Mutating a nanobody against a bacterial ATP-binding protein

The starting design was a nanobody (VHH) modelled against a largely helical surface of an ATP-binding protein from a Gammaproteobacteria bacterium.

Target sequence, possibly a single domain: MPGQQTLTLALRNDLTEISRIADEIEAFGEAHDWEMQWIYNTNLALDELITNSISYGELDDRDDAIRVMLHVDDGTLTVVMEDDGAPFNPFEEAPVPDIDADVDDRNIGGLGVFFVKTIASDYNYQRIDGINRVTLVQESKEQ

Starting nanobody: EVQLVESGGGLVQAGGSLRLSCVASGITRISDYMAWYRQPPGNERDWVATIGRSRSYYADSVKGRFTVSRDNAKNTLYLQMNSLEPEDTATYYCWDYILKIWGQGTLVTVSS

A model of the two together, with the target as the first chain:
């Protein structure tokens, strides 16, 4: 049997979906013996990214307002998140992390994107044919 | 300059408990995404626990025994360690995912 593993999720435009898919991703990753940090880093990263998409993306009320695909191949986890909302690149909209002013978060979503940048081996944003696509890559823990 | 300083390590007998602290200085608010790691003698640094805004996650080896928490008013991250085992012997480090900085570490030794 091929060793590739794929999970595809559809989300409504509703923040309560974050908890639901976190549970689904944990169950899927545990069933396939994923590295625990992949599961947990992915769920925390998706919490950040999905919150941004819902908050700034002007999404429609659909059962598939956001789509997430998780794919594992040969020690690499790839996460792709898509929506058809307003253009929003989370990696370029984030404020600089030098936190001198700070107490009230100048941008509630912005500092959390640095968590995403820290845990990902690679990350990318594209806007193609009306679709926002964010891709995250995590490599297997240490060679 | 922002610094993370761990404390609370020491020698404890198996079955005992310790509470580690990681105090952030040079910043008005501790980051929302922090972690504890540990490095056993002669081994690589291993992930222990991560705390985000609303969820915390634990390595399987410490689930049910360790609890990570944060006190924003004190700029402090905590690790409550219960039912300690000799295999928990390590230098424990806090990590800030936002600032990408490590603390200096605090040594925990669990005697059998």
């Amino acid at each position: 049997m091929p060793g590739q593993q794929t999970l595809t999720l559809a989300l409504r435009n509703d923040l309560t979906e974050i908890s639901r898919i976190a549970d689904e991703i944990e169950a899927f990753g545990e069933a396939h013996d994923w590295e625990m940090q992949w599961i947990y880093n992915t769920n925390l990263a998706l919490d950040e990214l999905i919150t941004n998409s819902i908050s700034y993306g002007e999404l429609d009320d659909r059962d598939d307002a956001i789509r997430v695909m998780l794919h594992v191949d040969d020690g690499t986890l790839t996460v792709v998140m898509e929506d058809d909302g307003a253009p929003f690149n989370p990696f370029e909209e984030a404020p600089v992390p030098d936190i001198d002013a700070d107490v009230d978060d100048r941008n509630i979503g912005g500092l959390g994107v640095f968590f995403v940048k820290t845990i990902a081996s690679d990350y990318n944003y594209q806007r193609i044919d009306g679709i926002n696509r964010v891709t995250l890559v995590q490599e297997s823990k240490e060679q | 300059e922002v610094q993370l300083v761990e404390s609370g390590g020491g020698l404890v007998q198996a079955g005992g408990s310790l509470r580690l602290s990681c105090v952030a200085s040079g910043i008005t608010r501790i980051s929302d995404y922090m972690a504890w790691y540990r490095q056993p003698p002669g081994n690589e640094r291993d992930w222990v626990a991560t705390i985000g805004r609303s969820r915390s996650y634990y390595a399987d080896s410490v689930k049910g025994r360790f609890t990570v928490s944060r006190d924003n008013a004190k700029n402090t991250l905590y690790l409550q360690m219960n039912s300690l085992e000799p295999e928990d012997t390590a230098t424990y480090y806090c990590w800030d995912y936002i600032l990408k900085i490590w603390g200096q570490g605090t040594l925990v030794t669990v005697s059998s």

All structures and effects on binding described here were computed predictions, not measurements. Residues are numbered sequentially along each chain, without an antibody numbering scheme.

The nanobody's CDR2 loop faced acidic target side chains through Arg53, Arg55 and Tyr57. Its CDR3 covered a hydrophobic patch around target Phe114 and Phe115, while Tyr33 in CDR1 reached both kinds of surface. Each trial mutated the best design so far, called the reference, which changed only when a variant surpassed it.

1. Tyr33Gln replaced a CDR1 ring that lay against target Leu44, Gly112 and Phe115 and hydrogen-bonded to target Glu48. Predicted binding went down. Glutamine kept the hydrogen bond but lost the packing, suggesting that this bond alone was not enough.

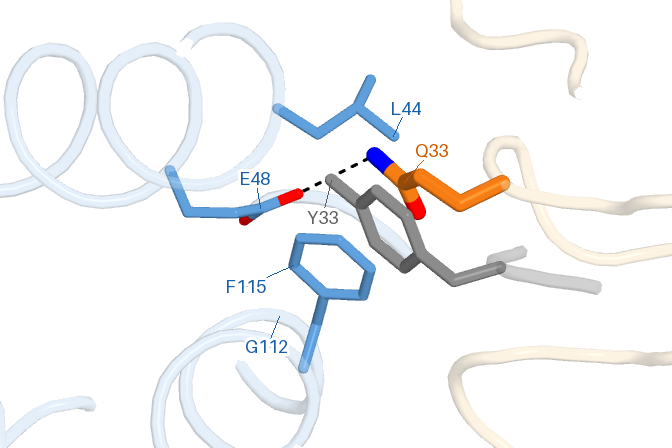
Tyr33Gln, with the old side chain gray, the new one orange, and target Leu44, Glu48, Gly112 and Phe115 blue. In every panel, a dashed line is a polar contact in that particular model; the text counts only contacts that most of the models share.

2. Ile27Tyr/Tyr97Ile changed a CDR1 residue that grazed target Ile99 and a CDR3 residue that contacted target Phe115 and Ile119, with a backbone hydrogen bond to target Thr118. When the pair was introduced, modelled binding was weakened. The new tyrosine found no steady partner, and the isoleucine kept only target Phe115. Reduced coverage of the hydrophobic patch may have contributed.

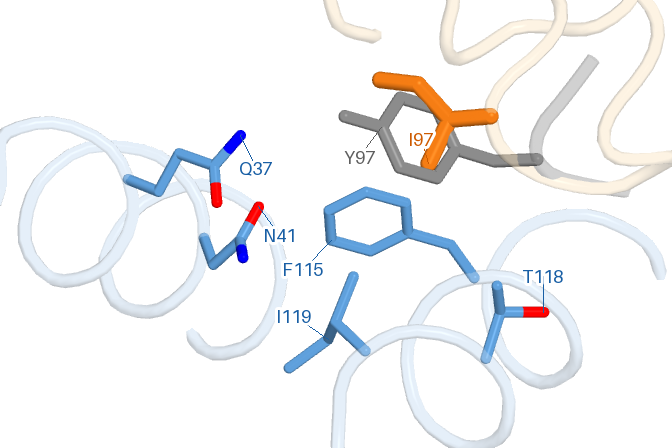
Tyr97Ile beside target Phe115, Thr118 and Ile119.

3. Tyr33Arg put a positive charge where the ring had met target Leu44, Glu48 and Phe115. The mutant was expected to bind far less avidly than the reference. It could not be placed reliably on the target. A charge complementary to target Glu48 was apparently insufficient in this setting.

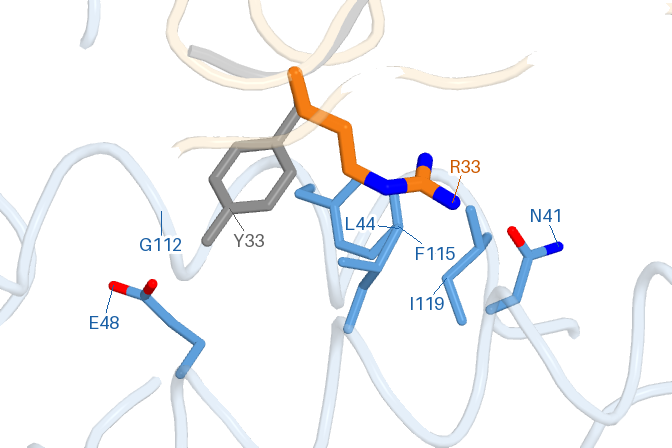
Tyr33Arg laid onto the reference pose, near target Leu44, Glu48 and Phe115.

4. Arg55Asn shortened a CDR2 side chain that formed salt bridges with target Asp23 and Glu26 and hydrogen-bonded to target Ser19. So mutated, the nanobody was predicted to bind much less strongly. No dependable pose emerged, but asparagine plausibly lacked the charge and reach those acids required.

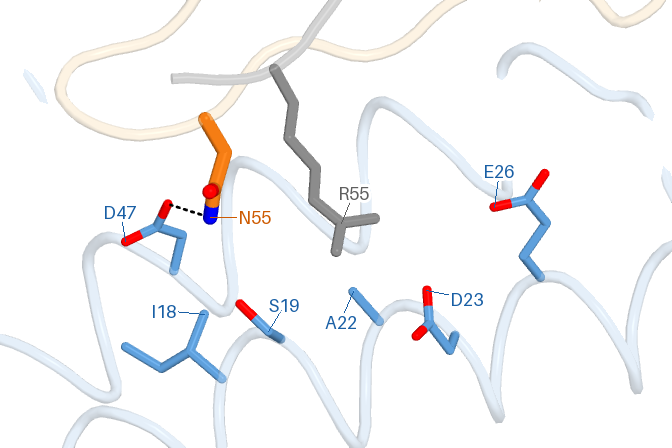
Arg55Asn with target Ser19, Asp23 and Glu26.

5. Tyr57Phe/Tyr97Phe removed the hydroxyl from each tyrosine. The first had hydrogen-bonded to target Glu26 and rested on target Tyr40 and Leu44; the second had leaned on target Phe115 and Ile119. The pair yielded a far looser predicted binder. Its placement was uncertain, and this trial could not apportion the loss.

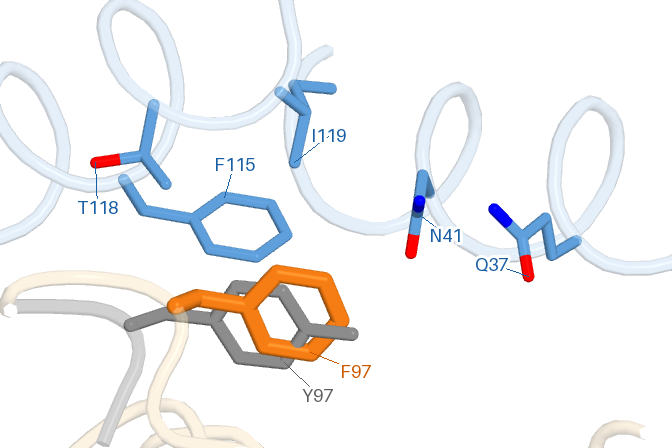
Tyr97Phe near target Phe115, Thr118 and Ile119.

6. Arg53Tyr/Lys100Tyr replaced a CDR2 arginine paired with target Glu48 and a CDR3 lysine lying against target Thr118. What this variant did to computed binding was reduce it sharply. No trustworthy contacts were available, though removing positive charges near an acidic surface was a possible cause.

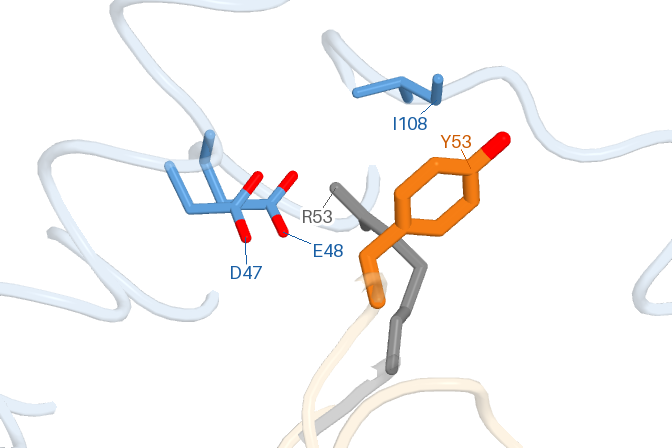
Arg53Tyr with target Asp47, Glu48 and Ile108.

7. Tyr57Gln/Lys100Gln exchanged the ring touching target Glu26, Tyr40 and Leu44, along with the lysine beside target Thr118. Predicted binding went down steeply, and the pose was unresolved. Glutamine can hydrogen-bond but lacks a broad aromatic face, which may have mattered at binder position 57.

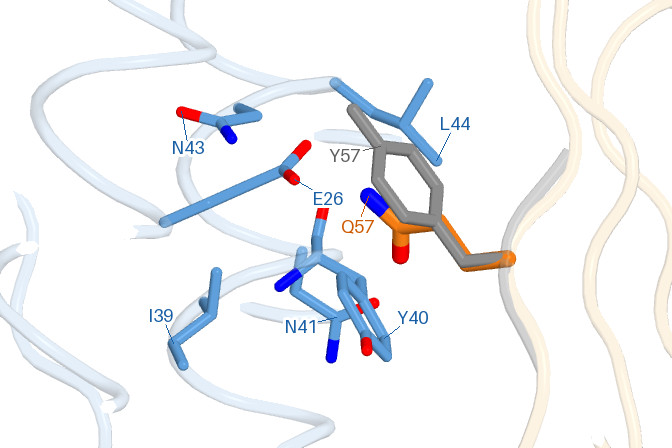
Tyr57Gln laid onto the reference pose, near target Glu26, Tyr40 and Leu44.

8. Tyr57Phe alone kept the ring but removed the hydroxyl bonded to target Glu26. When it was introduced, modelled binding was greatly weakened. Although no reliable structure resulted, this isolated change suggested that the hydroxyl was important, and it could have accounted for the loss in trial 5.

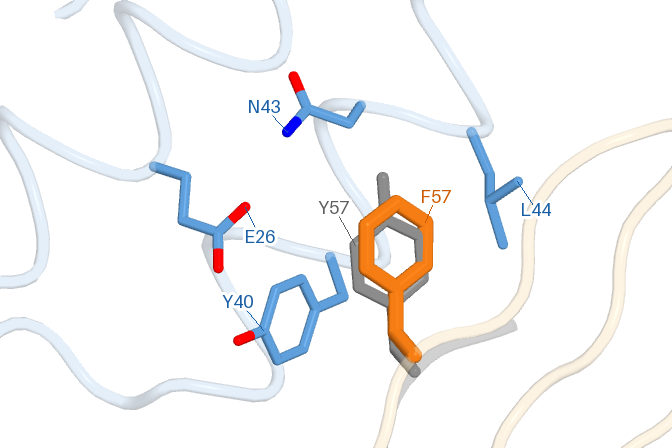
Tyr57Phe beside target Glu26, Tyr40, Asn43 and Leu44.

9. Arg53His/Arg55Thr/Tyr57Trp/Lys100Asn altered the CDR2 partners of target Asp23, Glu26 and Glu48, plus the CDR3 contact with target Thr118. The mutant was expected to bind far less avidly than the reference. It had no settled placement, plausibly because much of the polar network around the acids had been removed at once.

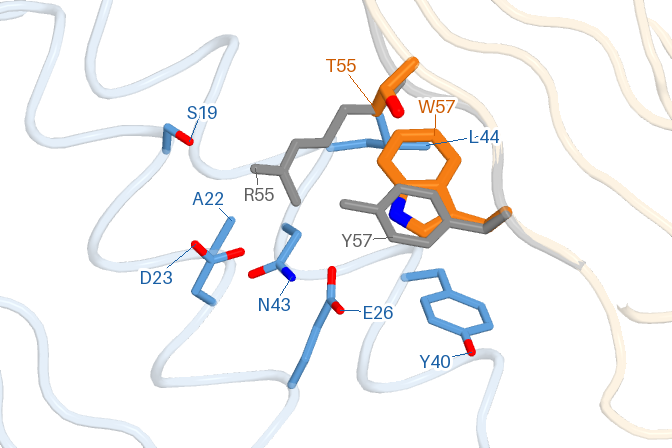
Tyr57Trp and Arg55Thr laid onto the reference pose, with target Asp23, Glu26 and Tyr40.

10. Tyr58Glu changed a CDR2 residue that only brushed target Tyr40. With this mutation, the nanobody was predicted to bind more strongly, and it became the reference. The glutamate merely grazed target Met36. Binder Thr50 now met target Tyr40, while binder Trp47 and Lys63 lost contacts with target Gln37 and Tyr40, respectively. These shifts did not clearly explain the gain.

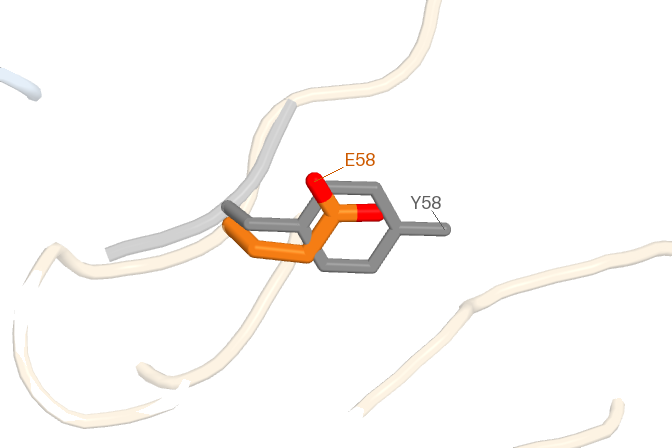
Tyr58Glu, with no target residue close enough to be drawn.

11. Thr28Ser/Thr50Val changed a CDR1 threonine, by now without a steady partner, and the CDR2 threonine against target Tyr40. The pair yielded a tighter predicted binder and was carried forward. The serine lightly touched target Val103, the valine packed against target Tyr40 and Leu44, and binder Ile27 reached target Ile108. Valine resembles threonine with a methyl replacing the hydroxyl, which probably suited its nonpolar neighbours, although neither mutation was tried alone.

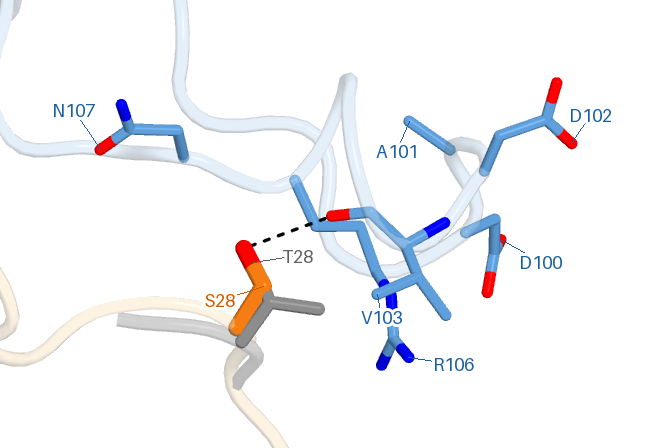
Thr28Ser near target Asp100, Val103 and Arg106.

12. Arg55Lys/Lys100Gln replaced the arginine contacting target Ser19, Ala22, Asp23 and Glu26, and the lysine on target Thr118. Its effect on computed binding was a large reduction. Binder Lys55 kept the salt bridges but lost the hydrogen bond to target Ser19. Binder Gln100 scarcely reached target Thr118, which also lost its backbone hydrogen bond with binder Tyr97. Arginine may therefore have offered more than charge, though either mutation could have contributed.

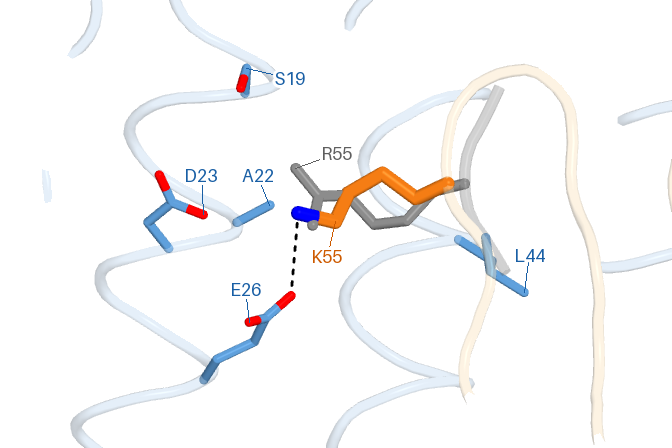
Arg55Lys with target Ser19, Ala22, Asp23 and Glu26.

13. Tyr33Lys/Lys100Gln replaced the ring amid target Leu44, Glu48, Gly112 and Phe115, and again the lysine on target Thr118. Predicted binding fell a long way. Locally, the lysine salt-bridged to target Glu48 and packed against target Leu44 and Phe115, and the glutamine hydrogen-bonded to target Thr118. However, binder Ile27, Ser54 and Tyr97 lost interactions with target Ile108, Asp47 and Thr118, respectively, perhaps outweighing the new bonds.

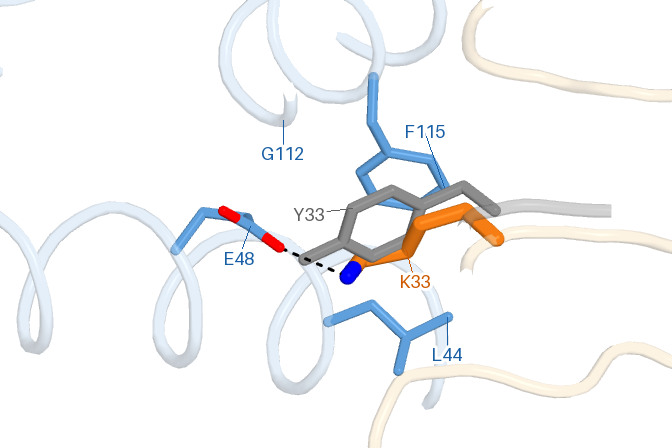
Tyr33Lys beside target Leu44, Glu48, Gly112 and Phe115.

14. Arg29Asn/Tyr33Lys/Glu58Tyr/Lys100Gln repeated that pair, replaced a CDR1 arginine grazing target Ile108, and reverted the glutamate near target Met36. When these were introduced together, modelled binding was improved, and the variant became the reference. Binder Lys33 now bridged to target Asp47 and Glu48 while lying along target Leu44 and Phe115. Binder Gln100 settled against target Pro97, Phe114 and Phe115, and binder Arg53 paired with target Asp47, having lost target Glu48. Binder Asn29 and Tyr58 made little or no contact, yet they alone distinguished this variant from trial 13. One or both presumably acted indirectly, perhaps by changing how the loops sat.

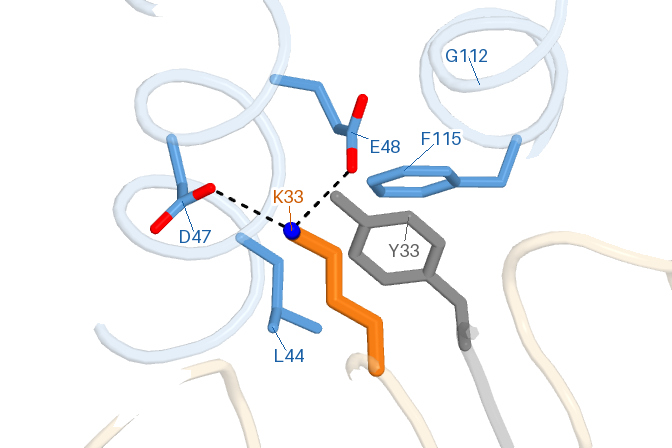
Tyr33Lys among target Leu44, Asp47, Glu48 and Phe115.

15. Tyr57Leu/Tyr58Phe/Tyr97Lys/Leu99Tyr altered CDR2 and CDR3. Binder Tyr57 had hydrogen-bonded to target Glu26 and Asn43, binder Tyr97 had covered target Leu44 and Phe115, and the other two had made only glancing contact. The mutant was expected to bind far less avidly than the reference. Its pose was unreliable, but losing the hydrogen bonds and bringing a charge to the hydrophobic patch were both plausible costs.

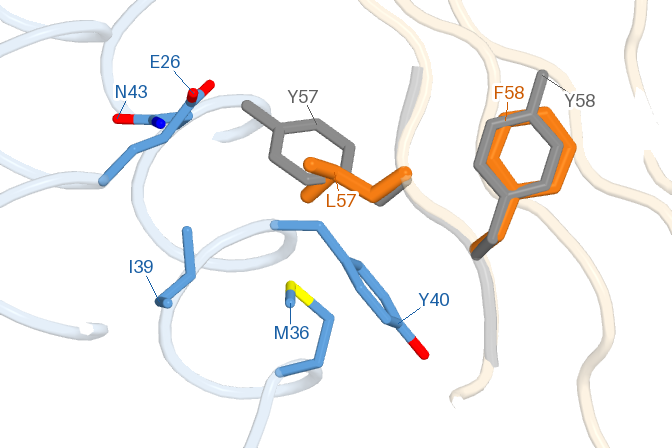
Tyr57Leu and Tyr58Phe laid onto the reference pose, near target Glu26, Met36, Tyr40 and Asn43.

16. Arg53Lys/Arg55Glu/Ile98Ser/Ile101Trp changed the arginines paired with target Asp47, Asp23 and Glu26, and the CDR3 isoleucines against target Gly112, Phe115 and Ile99. So mutated, the nanobody was predicted to bind much less strongly. No credible placement emerged. Glutamate facing acids would be expected to repel them, and serine offers little hydrophobic surface, but these effects could not be separated.

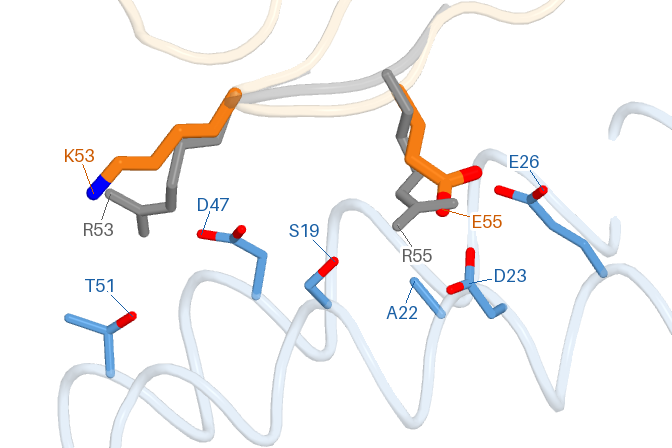
Arg55Glu and Arg53Lys laid onto the reference pose, with target Asp23, Glu26 and Asp47.

The best design came from trial 14 and was predicted to bind far better than the start, with a confidently modelled interface. It carried Thr28Ser/Arg29Asn/Tyr33Lys/Thr50Val/Lys100Gln.

Final nanobody: EVQLVESGGGLVQAGGSLRLSCVASGISNISDKMAWYRQPPGNERDWVAVIGRSRSYYADSVKGRFTVSRDNAKNTLYLQMNSLEPEDTATYYCWDYILQIWGQGTLVTVSS

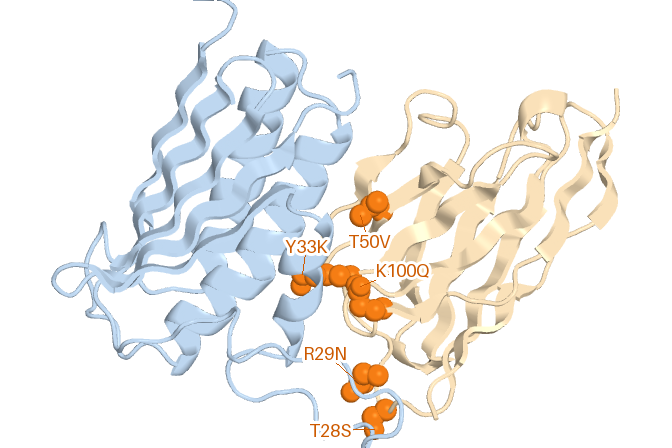
The final complex, with the target pale blue, the binder pale orange and side chains that differ from the start as orange spheres.

The predictions favored a binder that met the target's acids with long positive side chains and hydrogen-bond donors. The clearest requirements were binder Arg55, facing target Asp23 and Glu26, and binder Tyr57 with its hydroxyl intact. Binder Arg53 also engaged the acids, though it was never varied alone. Binder position 33 appeared to need both packing and a polar tip for target Glu48. Tyrosine supplied these, while lysine was favored only with accompanying mutations.

On the hydrophobic surface, the favored design placed binder Val50 against target Tyr40 and Leu44, and binder Tyr97, Ile98 and a neutral Gln100 around target Phe115. The predictions argued against shortening or neutralizing binder Arg55, replacing binder Tyr57, or introducing glutamine or arginine alone at binder position 33. Less directly, they also discouraged trimming the hydrophobic side chains of CDR3.